The target was a helix-turn-helix domain-containing protein from Streptomyces: MPLDPLPDWLIPRRREVGARIRAARTYAGLTQLELGNRVGRDHRTIHRWEYGQRVPSLDDLLLLADTLGVSPQEFFE

The starting antibody Fv had a heavy chain (HC) and a light chain (LC), each numbered sequentially: VH: QVQLVQSGAEVKKPGASVKVSCKAFGYTFTEYIMHWVRQAPGQGLEWVGWILIDAGLTRYAQKFQGRVTMTRDTSISTAYMELSRLRSDDTAVYYCARPPVGDGDDPRDYWGQGTMVTVSS VL: DIQMTQSPSSVSASVGDRVTIACQASQSVSNNLNWYQQRPGKAPQLLIYKASSLASGVPSRFSGSGSGTDFTLTINSLQPEDFATYYCQQNKNLTMTFGGGTKLEIK

A model of the two together, with the target as the first chain:
Amino acid sequence: MPLDPLPDWLIPRRREVGARIRAARTYAGLTQLELGNRVGRDHRTIHRWEYGQRVPSLDDLLLLADTLGVSPQEFFE
Amino acid sequence: QVQLVQSGAEVKKPGASVKVSCKAFGYTFTEYIMHWVRQAPGQGLEWVGWILIDAGLTRYAQKFQGRVTMTRDTSISTAYMELSRLRSDDTAVYYCARPPVGDGDDPRDYWGQGTMVTVSS
Amino acid sequence: DIQMTQSPSSVSASVGDRVTIACQASQSVSNNLNWYQQRPGKAPQLLIYKASSLASGVPSRFSGSGSGTDFTLTINSLQPEDFATYYCQQNKNLTMTFGGGTKLEIK
Repeated sequence: MPLDPLPDWLIPRRREVGARIRAARTYAGLTQLELGNRVGRDHRTIHRWEYGQRVPSLDDLLLLADTLGVSPQEFFE
Repeated sequence: QVQLVQSGAEVKKPGASVKVSCKAFGYTFTEYIMHWVRQAPGQGLEWVGWILIDAGLTRYAQKFQGRVTMTRDTSISTAYMELSRLRSDDTAVYYCARPPVGDGDDPRDYWGQGTMVTVSS
Repeated sequence: DIQMTQSPSSVSASVGDRVTIACQASQSVSNNLNWYQQRPGKAPQLLIYKASSLASGVPSRFSGSGSGTDFTLTINSLQPEDFATYYCQQNKNLTMTFGGGTKLEIK
């Protein structure tokens, strides 16, 4: 559902979480296409998550963590 | 063909800094983490840290926190590791390394040839 | 930090022998455990990843086993090129820790 404009502080935070997903993916040596194949998403969705352009669901984050061999906490620190 | 080529050997005095470069060939530089690992003469391997090339995000081993800085220049596909306040026990060969790619694709890692840094009075 | 303990620190063996090398983590790393081979004067090279998967080009006489905290590298029927130093390495949670190494020497 569309919402009112997000608080200004949230956009940079999304980008930070995305960068941490990107770090975990590149650490694992996976392209965005390969990660997408493993988590059931198109590579463009992976790209949007990594750049903070789209919000992954909780289930997406848990599957990403499991797939990439990291604790989910790594995405938020 | 993937290759990592490092800068040449350095001789430094205690208290100085050294900056080692690692130029990448044959793959999309910005899609990977670059690790830095060192090995003192006759000793084992010691992880120094990694840098996410695209974002510049870094993580350093606790031992090096405050003395190491990892950077990169994506326009020339080159990663850098700078270690400051050098001591004699920093004498080592310093390697850059790209981790393997993909599960089940039988990917391999790639290592630079190593850069000997000697710290002596 | 997760500490990695390798044993033995060195081993002497003959061509054709079977050698095992052990690696123990201070806490569970699940299957986030790699093995590296380093020949004298060369950079290390990945041998085994995810505890048991052979890296590209690695002969089948190498095998890895274990999970959690206890891991083993096995080399069946040693060849002259296998005399090198072997390192285990954990990579859980975007950190990396190497074991102390095991030097494999010709008897």

All structures and effects described here were computed, with none measured in the laboratory.

## Step 1: HC 102, LC 32 and 96

We began with three mutations: HC glycine 102 to proline, LC asparagine 32 to tyrosine and LC methionine 96 to glutamate. The modelled interface improved, and this design became the template for further mutation.

All three old residues had only grazed the target. Now HC Pro102 and LC Tyr32 rested against target Gly69's loop region or the loop at Gly29: the proline met Gly29, while the tyrosine met Gly69 and hydrogen-bonded to its backbone. LC Glu96 hydrogen-bonded to target Tyr27. Nearby, LC Asn93 gained bonds to target Gly69 and Glu74, while LC Thr95 lost its backbone bond to Tyr27. No single mutation could take the credit.

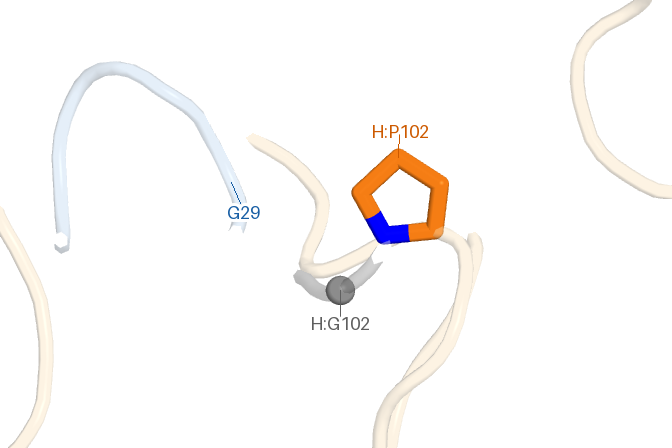
HC glycine 102 (gray) to proline (orange) beside target Gly29 (blue), with the old binder laid onto the new pose. These views use one predicted model apiece and draw its polar contacts as dashes; only those that persist from model to model count as bonds in the text.

## Step 2: HC 52

Changing HC leucine 52 to phenylalanine was predicted to improve binding greatly, and gave us a new template.

Leucine had touched only target Ala23, whereas the ring spanned Arg22, Ala23 and Thr26. Alanine leaves room on a helix surface, and a broad aromatic side chain probably filled it better. HC Arg59 also no longer sat near the like charge of target Arg20, although HC Asp54 lost a hydrogen bond to target Tyr51.

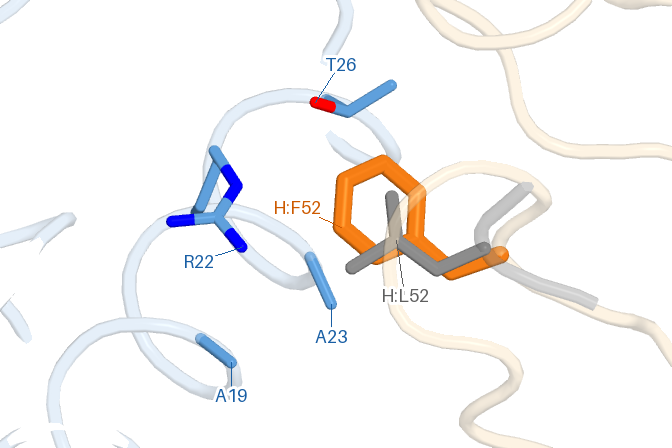
HC leucine 52 to phenylalanine, with target Ala19, Arg22, Ala23 and Thr26.

## Step 3: HC 50 and 57

Next came HC tryptophan 50 to methionine with HC leucine 57 to isoleucine. The modelled interface deteriorated sharply, so the template stayed.

The tryptophan had lain against target Tyr27, and the leucine against Ala19 and Arg20. Removing a large aromatic neighbour of Tyr27 may have been costly, but the variant could not be placed reliably enough to tell.

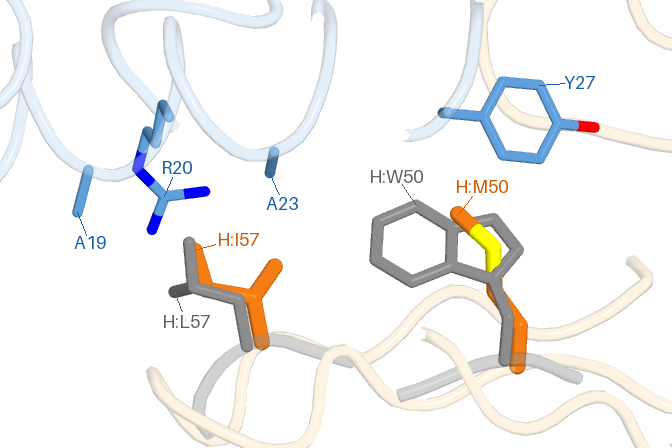
HC tryptophan 50 to methionine and leucine 57 to isoleucine, with target Ala19, Arg20, Ala23 and Tyr27.

## Step 4: LC 93

With LC asparagine 93 to serine, the antibody was predicted to bind much more weakly, and the mutation was dropped.

Asparagine had hydrogen-bonded to target Glu74 and the backbones of Gly69 and Ser71. In the variant the whole binder shifted, serine merely brushed target Asn37, and HC Pro102 left target Gly29. Serine was perhaps too short to maintain that network.

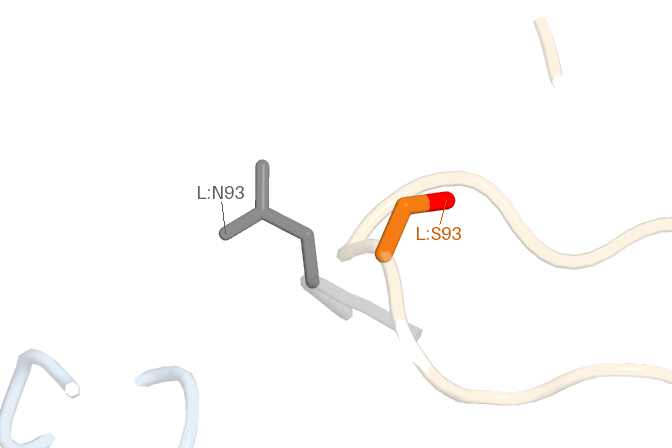
LC asparagine 93 to serine, with the old binder laid onto the new pose.

## Step 5: HC 57 and 101

HC leucine 57 to isoleucine returned, now with HC valine 101 to alanine. This pair was predicted to bind more tightly and became the template.

Isoleucine covered target Ala19 and Arg20 as leucine had, alanine gave up valine's faint contact with target Gly29 and Thr31, and LC Asn93 lost its bond to target Glu74. These contacts did not explain the gain. The result did, however, point to the tryptophan mutation as the likelier problem in step 3.

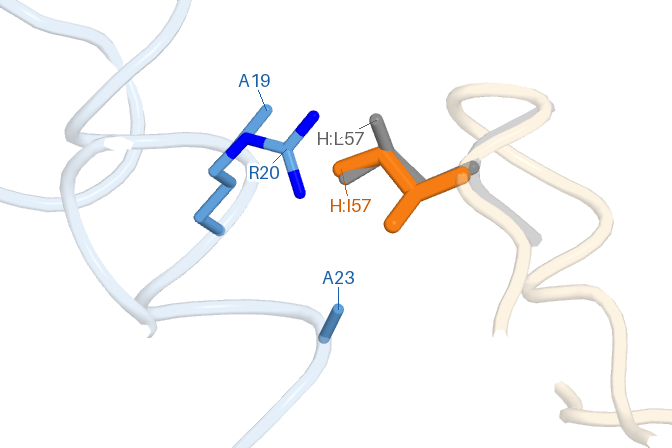
HC leucine 57 to isoleucine, with target Ala19, Arg20 and Ala23.

## Step 6: HC 53

HC isoleucine 53 to proline was predicted to impair binding and was not kept.

Neither residue made lasting contact with the target. Proline restricts the backbone, so it may have strained the loop between HC Phe52 and Asp54, which both did.

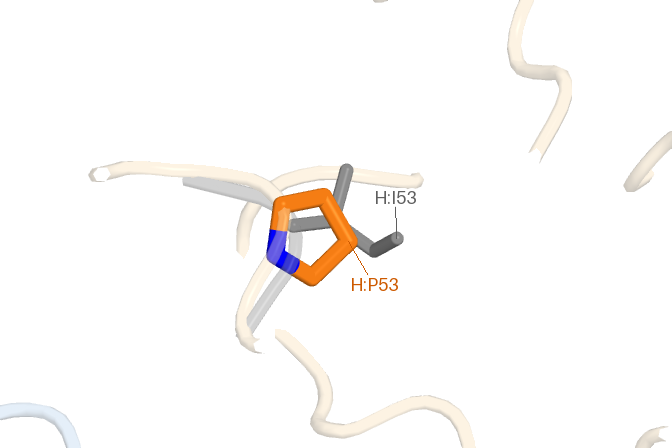
HC isoleucine 53 to proline.

## Step 7: HC 33 and 54, LC 32

This step combined HC isoleucine 33 to arginine, HC aspartate 54 to isoleucine and LC tyrosine 32 to proline. The modelled interface deteriorated severely, and the template stood.

In the template, HC Ile33 packed against target Thr26 and Tyr27, HC Asp54 formed a salt bridge with target Arg22, and LC Tyr32 bonded to the target backbone at Thr67 and Gly69. Each replacement offered very different chemistry, but no dependable pose emerged, and the blame could not be divided.

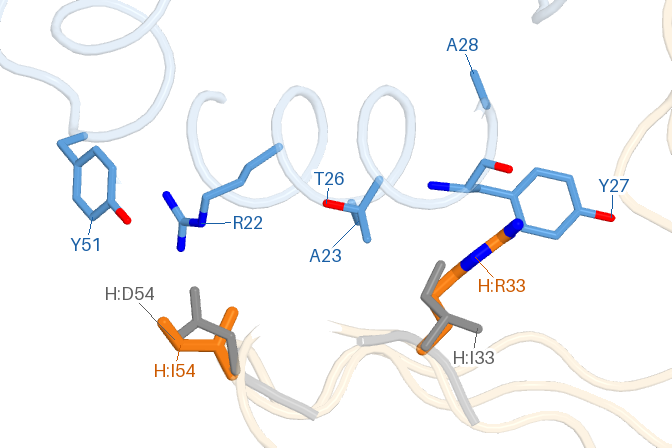
HC isoleucine 33 to arginine and aspartate 54 to isoleucine, laid onto the earlier pose near target Arg22, Thr26, Tyr27 and Tyr51.

## Step 8: HC 103

HC aspartate 103 to leucine left predicted binding essentially unchanged, and the template kept aspartate.

Both residues leaned on target Thr31, a contact that apparently did not depend on charge.

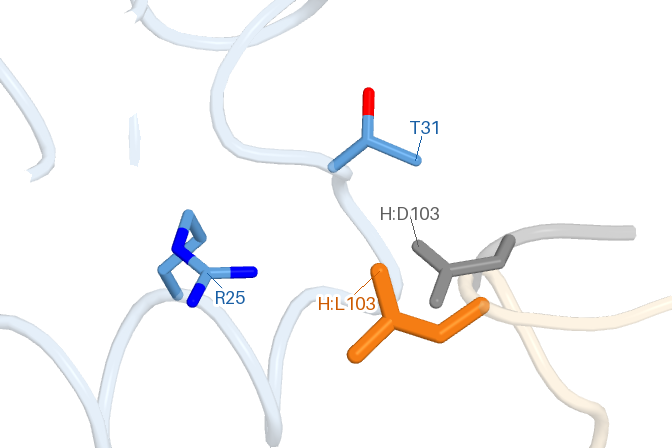
HC aspartate 103 to leucine, with target Arg25 and Thr31.

## Step 9: HC 54 and LC 93

Then we had HC aspartate 54 to tyrosine and LC asparagine 93 to tyrosine. Predicted to bind far more weakly, the variant was set aside.

HC Tyr54 still touched target Arg22, but could not form the salt bridge. LC Tyr93 kept the backbone bond with target Gly69 and packed against Gly69 and Val70, but lost the bond to Ser71. Extra bulk seemed a poor trade for these polar interactions, though either mutation could have dominated.

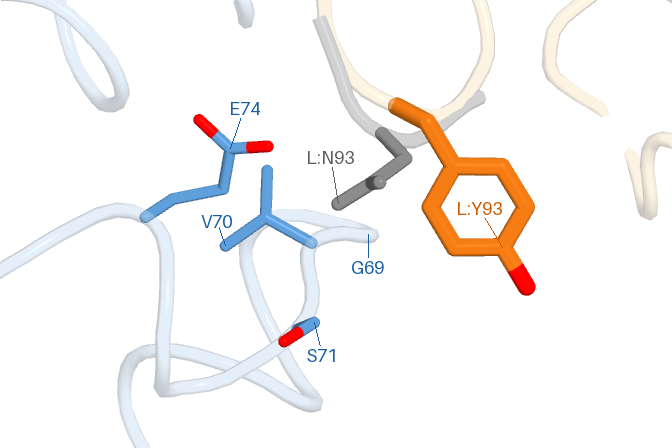
LC asparagine 93 to tyrosine, with target Gly69, Val70, Ser71 and Glu74.

## Step 10: HC 35 and LC 94

HC histidine 35 to methionine, paired with LC leucine 94 to phenylalanine, was predicted to impair binding greatly. Neither was retained.

Methionine lost the histidine's contact with target Tyr27. Phenylalanine kept leucine's target partners, Ala24, Tyr27, Val70 and Glu74, and added Ala23. A gap beside Tyr27, crowding by the larger ring, or both could have been responsible.

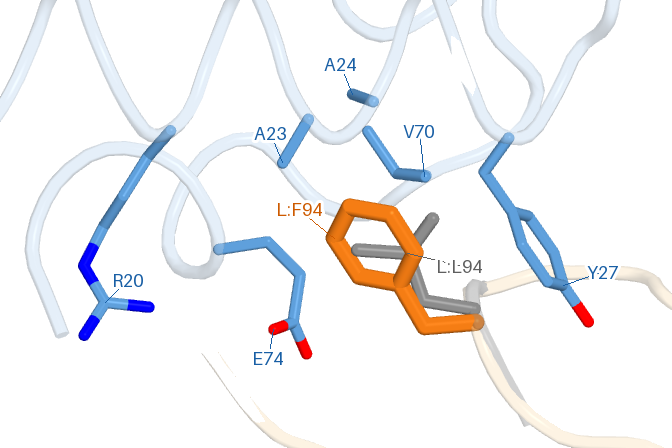
LC leucine 94 to phenylalanine, with target Ala23, Ala24, Tyr27, Val70 and Glu74.

## Step 11: HC 52 and LC 93

After HC phenylalanine 52 to methionine and LC asparagine 93 to valine, the modelled interface deteriorated markedly, leaving the template in place.

The pair removed both the ring lying over target Ala23 and the amide reaching toward target Ser71. Either loss was a plausible cause, but the variant's placement was too uncertain to read new contacts.

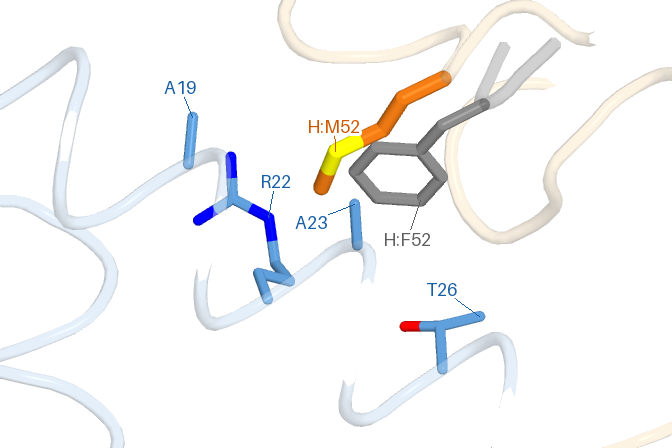
HC phenylalanine 52 to methionine, with target Ala19, Arg22, Ala23 and Thr26.

## Step 12: HC 52 and 57

Here the mutations were HC phenylalanine 52 to aspartate and HC isoleucine 57 to leucine. The design was predicted to bind much more weakly and was discarded.

Aspartate formed a salt bridge with target Arg22 and still touched Ala23, but no longer reached Thr26. Leucine kept isoleucine's partners. A new charge pair, it appeared, could not replace the ring's coverage of the helix, although the return to leucine may have contributed.

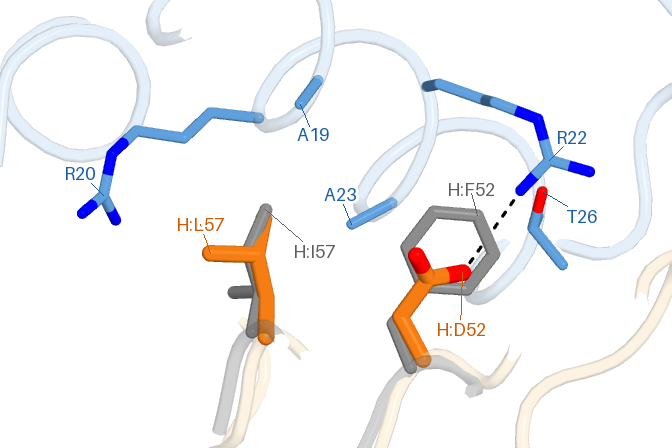
HC phenylalanine 52 to aspartate and isoleucine 57 to leucine, with target Ala19, Arg20, Arg22, Ala23 and Thr26.

## Step 13: LC 94 and 95

Together, LC leucine 94 to tyrosine and LC threonine 95 to valine were predicted to impair binding, so the template remained.

Tyrosine met the same target residues as leucine, and valine, like threonine, only skimmed target Tyr27. The contacts offered no explanation, but an aromatic residue at LC 94 had again accompanied a setback.

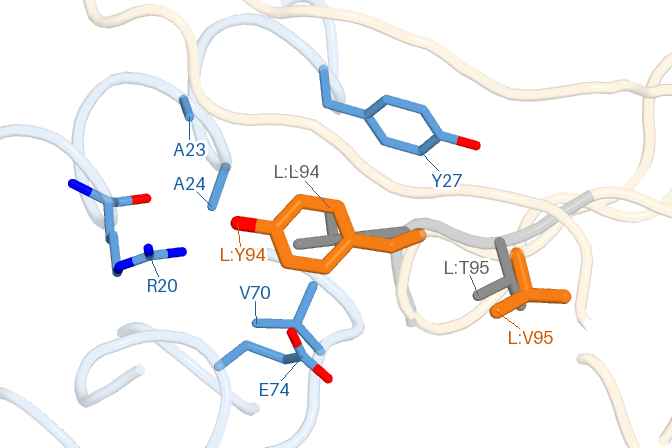
LC leucine 94 to tyrosine and threonine 95 to valine, with target Ala24, Tyr27, Val70 and Glu74.

## Step 14: LC 32 and 93

LC tyrosine 32 to phenylalanine came with LC asparagine 93 to serine. The modelled interface deteriorated, and both were dropped.

Lacking the hydroxyl, phenylalanine packed against target Leu68 and Gly69 without tyrosine's backbone bonds. Serine kept the main-chain bond with target Gly69, unlike in step 4, but missed Ser71. Both mutations thus removed hydrogen bonds to the target backbone, which probably accounted for the decline.

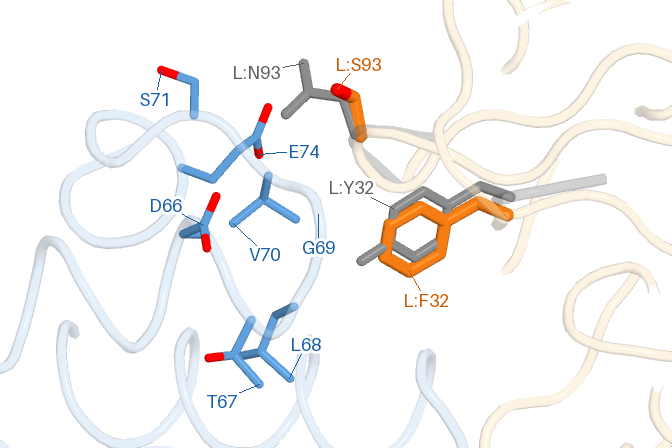
LC tyrosine 32 to phenylalanine and asparagine 93 to serine, with target Thr67, Leu68, Gly69 and Ser71.

## Step 15: HC 99 and LC 96

With HC proline 99 to methionine and LC glutamate 96 to valine, the modelled interface held about steady, and the template was not replaced.

Neither residue at HC 99 engaged the target consistently. Valine lost glutamate's hydrogen bond to target Tyr27, and HC His35 also left that ring, while HC Pro102 moved from target Gly29 onto Tyr27 and Ala28. The new packing may have offset the losses.

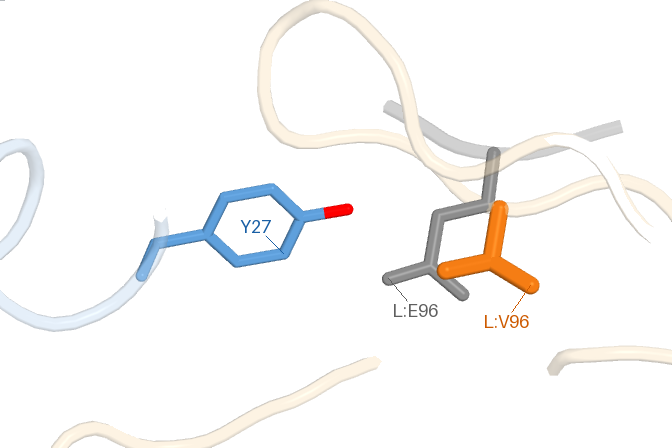
LC glutamate 96 to valine, with target Tyr27.

## What the predictions favored

The best design was the template from step 5, predicted to bind far more tightly than the start, with a confidently modelled interface. It carried HC Phe52, Ile57, Ala101 and Pro102, and LC Tyr32 and Glu96.

Its sequence was: VH: QVQLVQSGAEVKKPGASVKVSCKAFGYTFTEYIMHWVRQAPGQGLEWVGWIFIDAGITRYAQKFQGRVTMTRDTSISTAYMELSRLRSDDTAVYYCARPPAPDGDDPRDYWGQGTMVTVSS VL: DIQMTQSPSSVSASVGDRVTIACQASQSVSNYLNWYQQRPGKAPQLLIYKASSLASGVPSRFSGSGSGTDFTLTINSLQPEDFATYYCQQNKNLTETFGGGTKLEIK

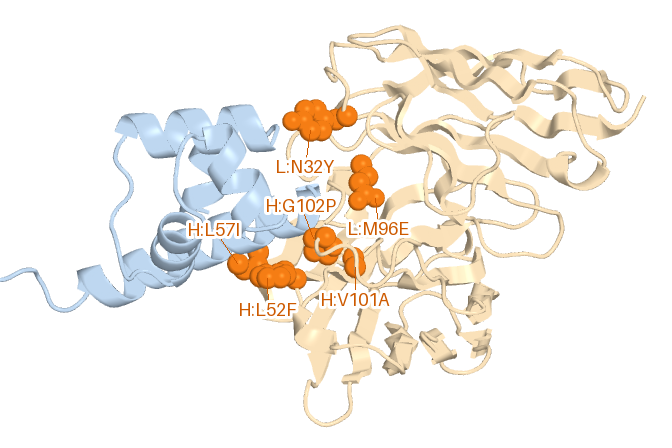
The final complex, with the target pale blue, the binder pale orange and side chains that differ from the start as orange spheres.

So what did this target want? Along its helix from Ala19 to Tyr27, the predictions favored hydrophobic coverage, most clearly phenylalanine at HC 52, with an aliphatic residue at HC 57. Target Tyr27 was surrounded by HC Ile33, His35 and Trp50 and LC Asn91, Leu94 and Glu96. Complementary charges completed the fit, with HC Asp54 facing target Arg22 and HC Arg59 facing target Glu74.

From target Thr67 to Ser71, they favored side chains able to hydrogen-bond to the backbone: tyrosine at LC 32 and especially asparagine at LC 93. HC 103 looked tolerant, as did HC 99 and LC 96 when changed together.

The predictions argued against shortening LC Asn93 or placing proline at HC 53. Less certainly, since these mutations came in combination, they also disfavored removing the rings at HC 50 and 52, losing the charge at HC 54, or putting an aromatic residue at LC 94.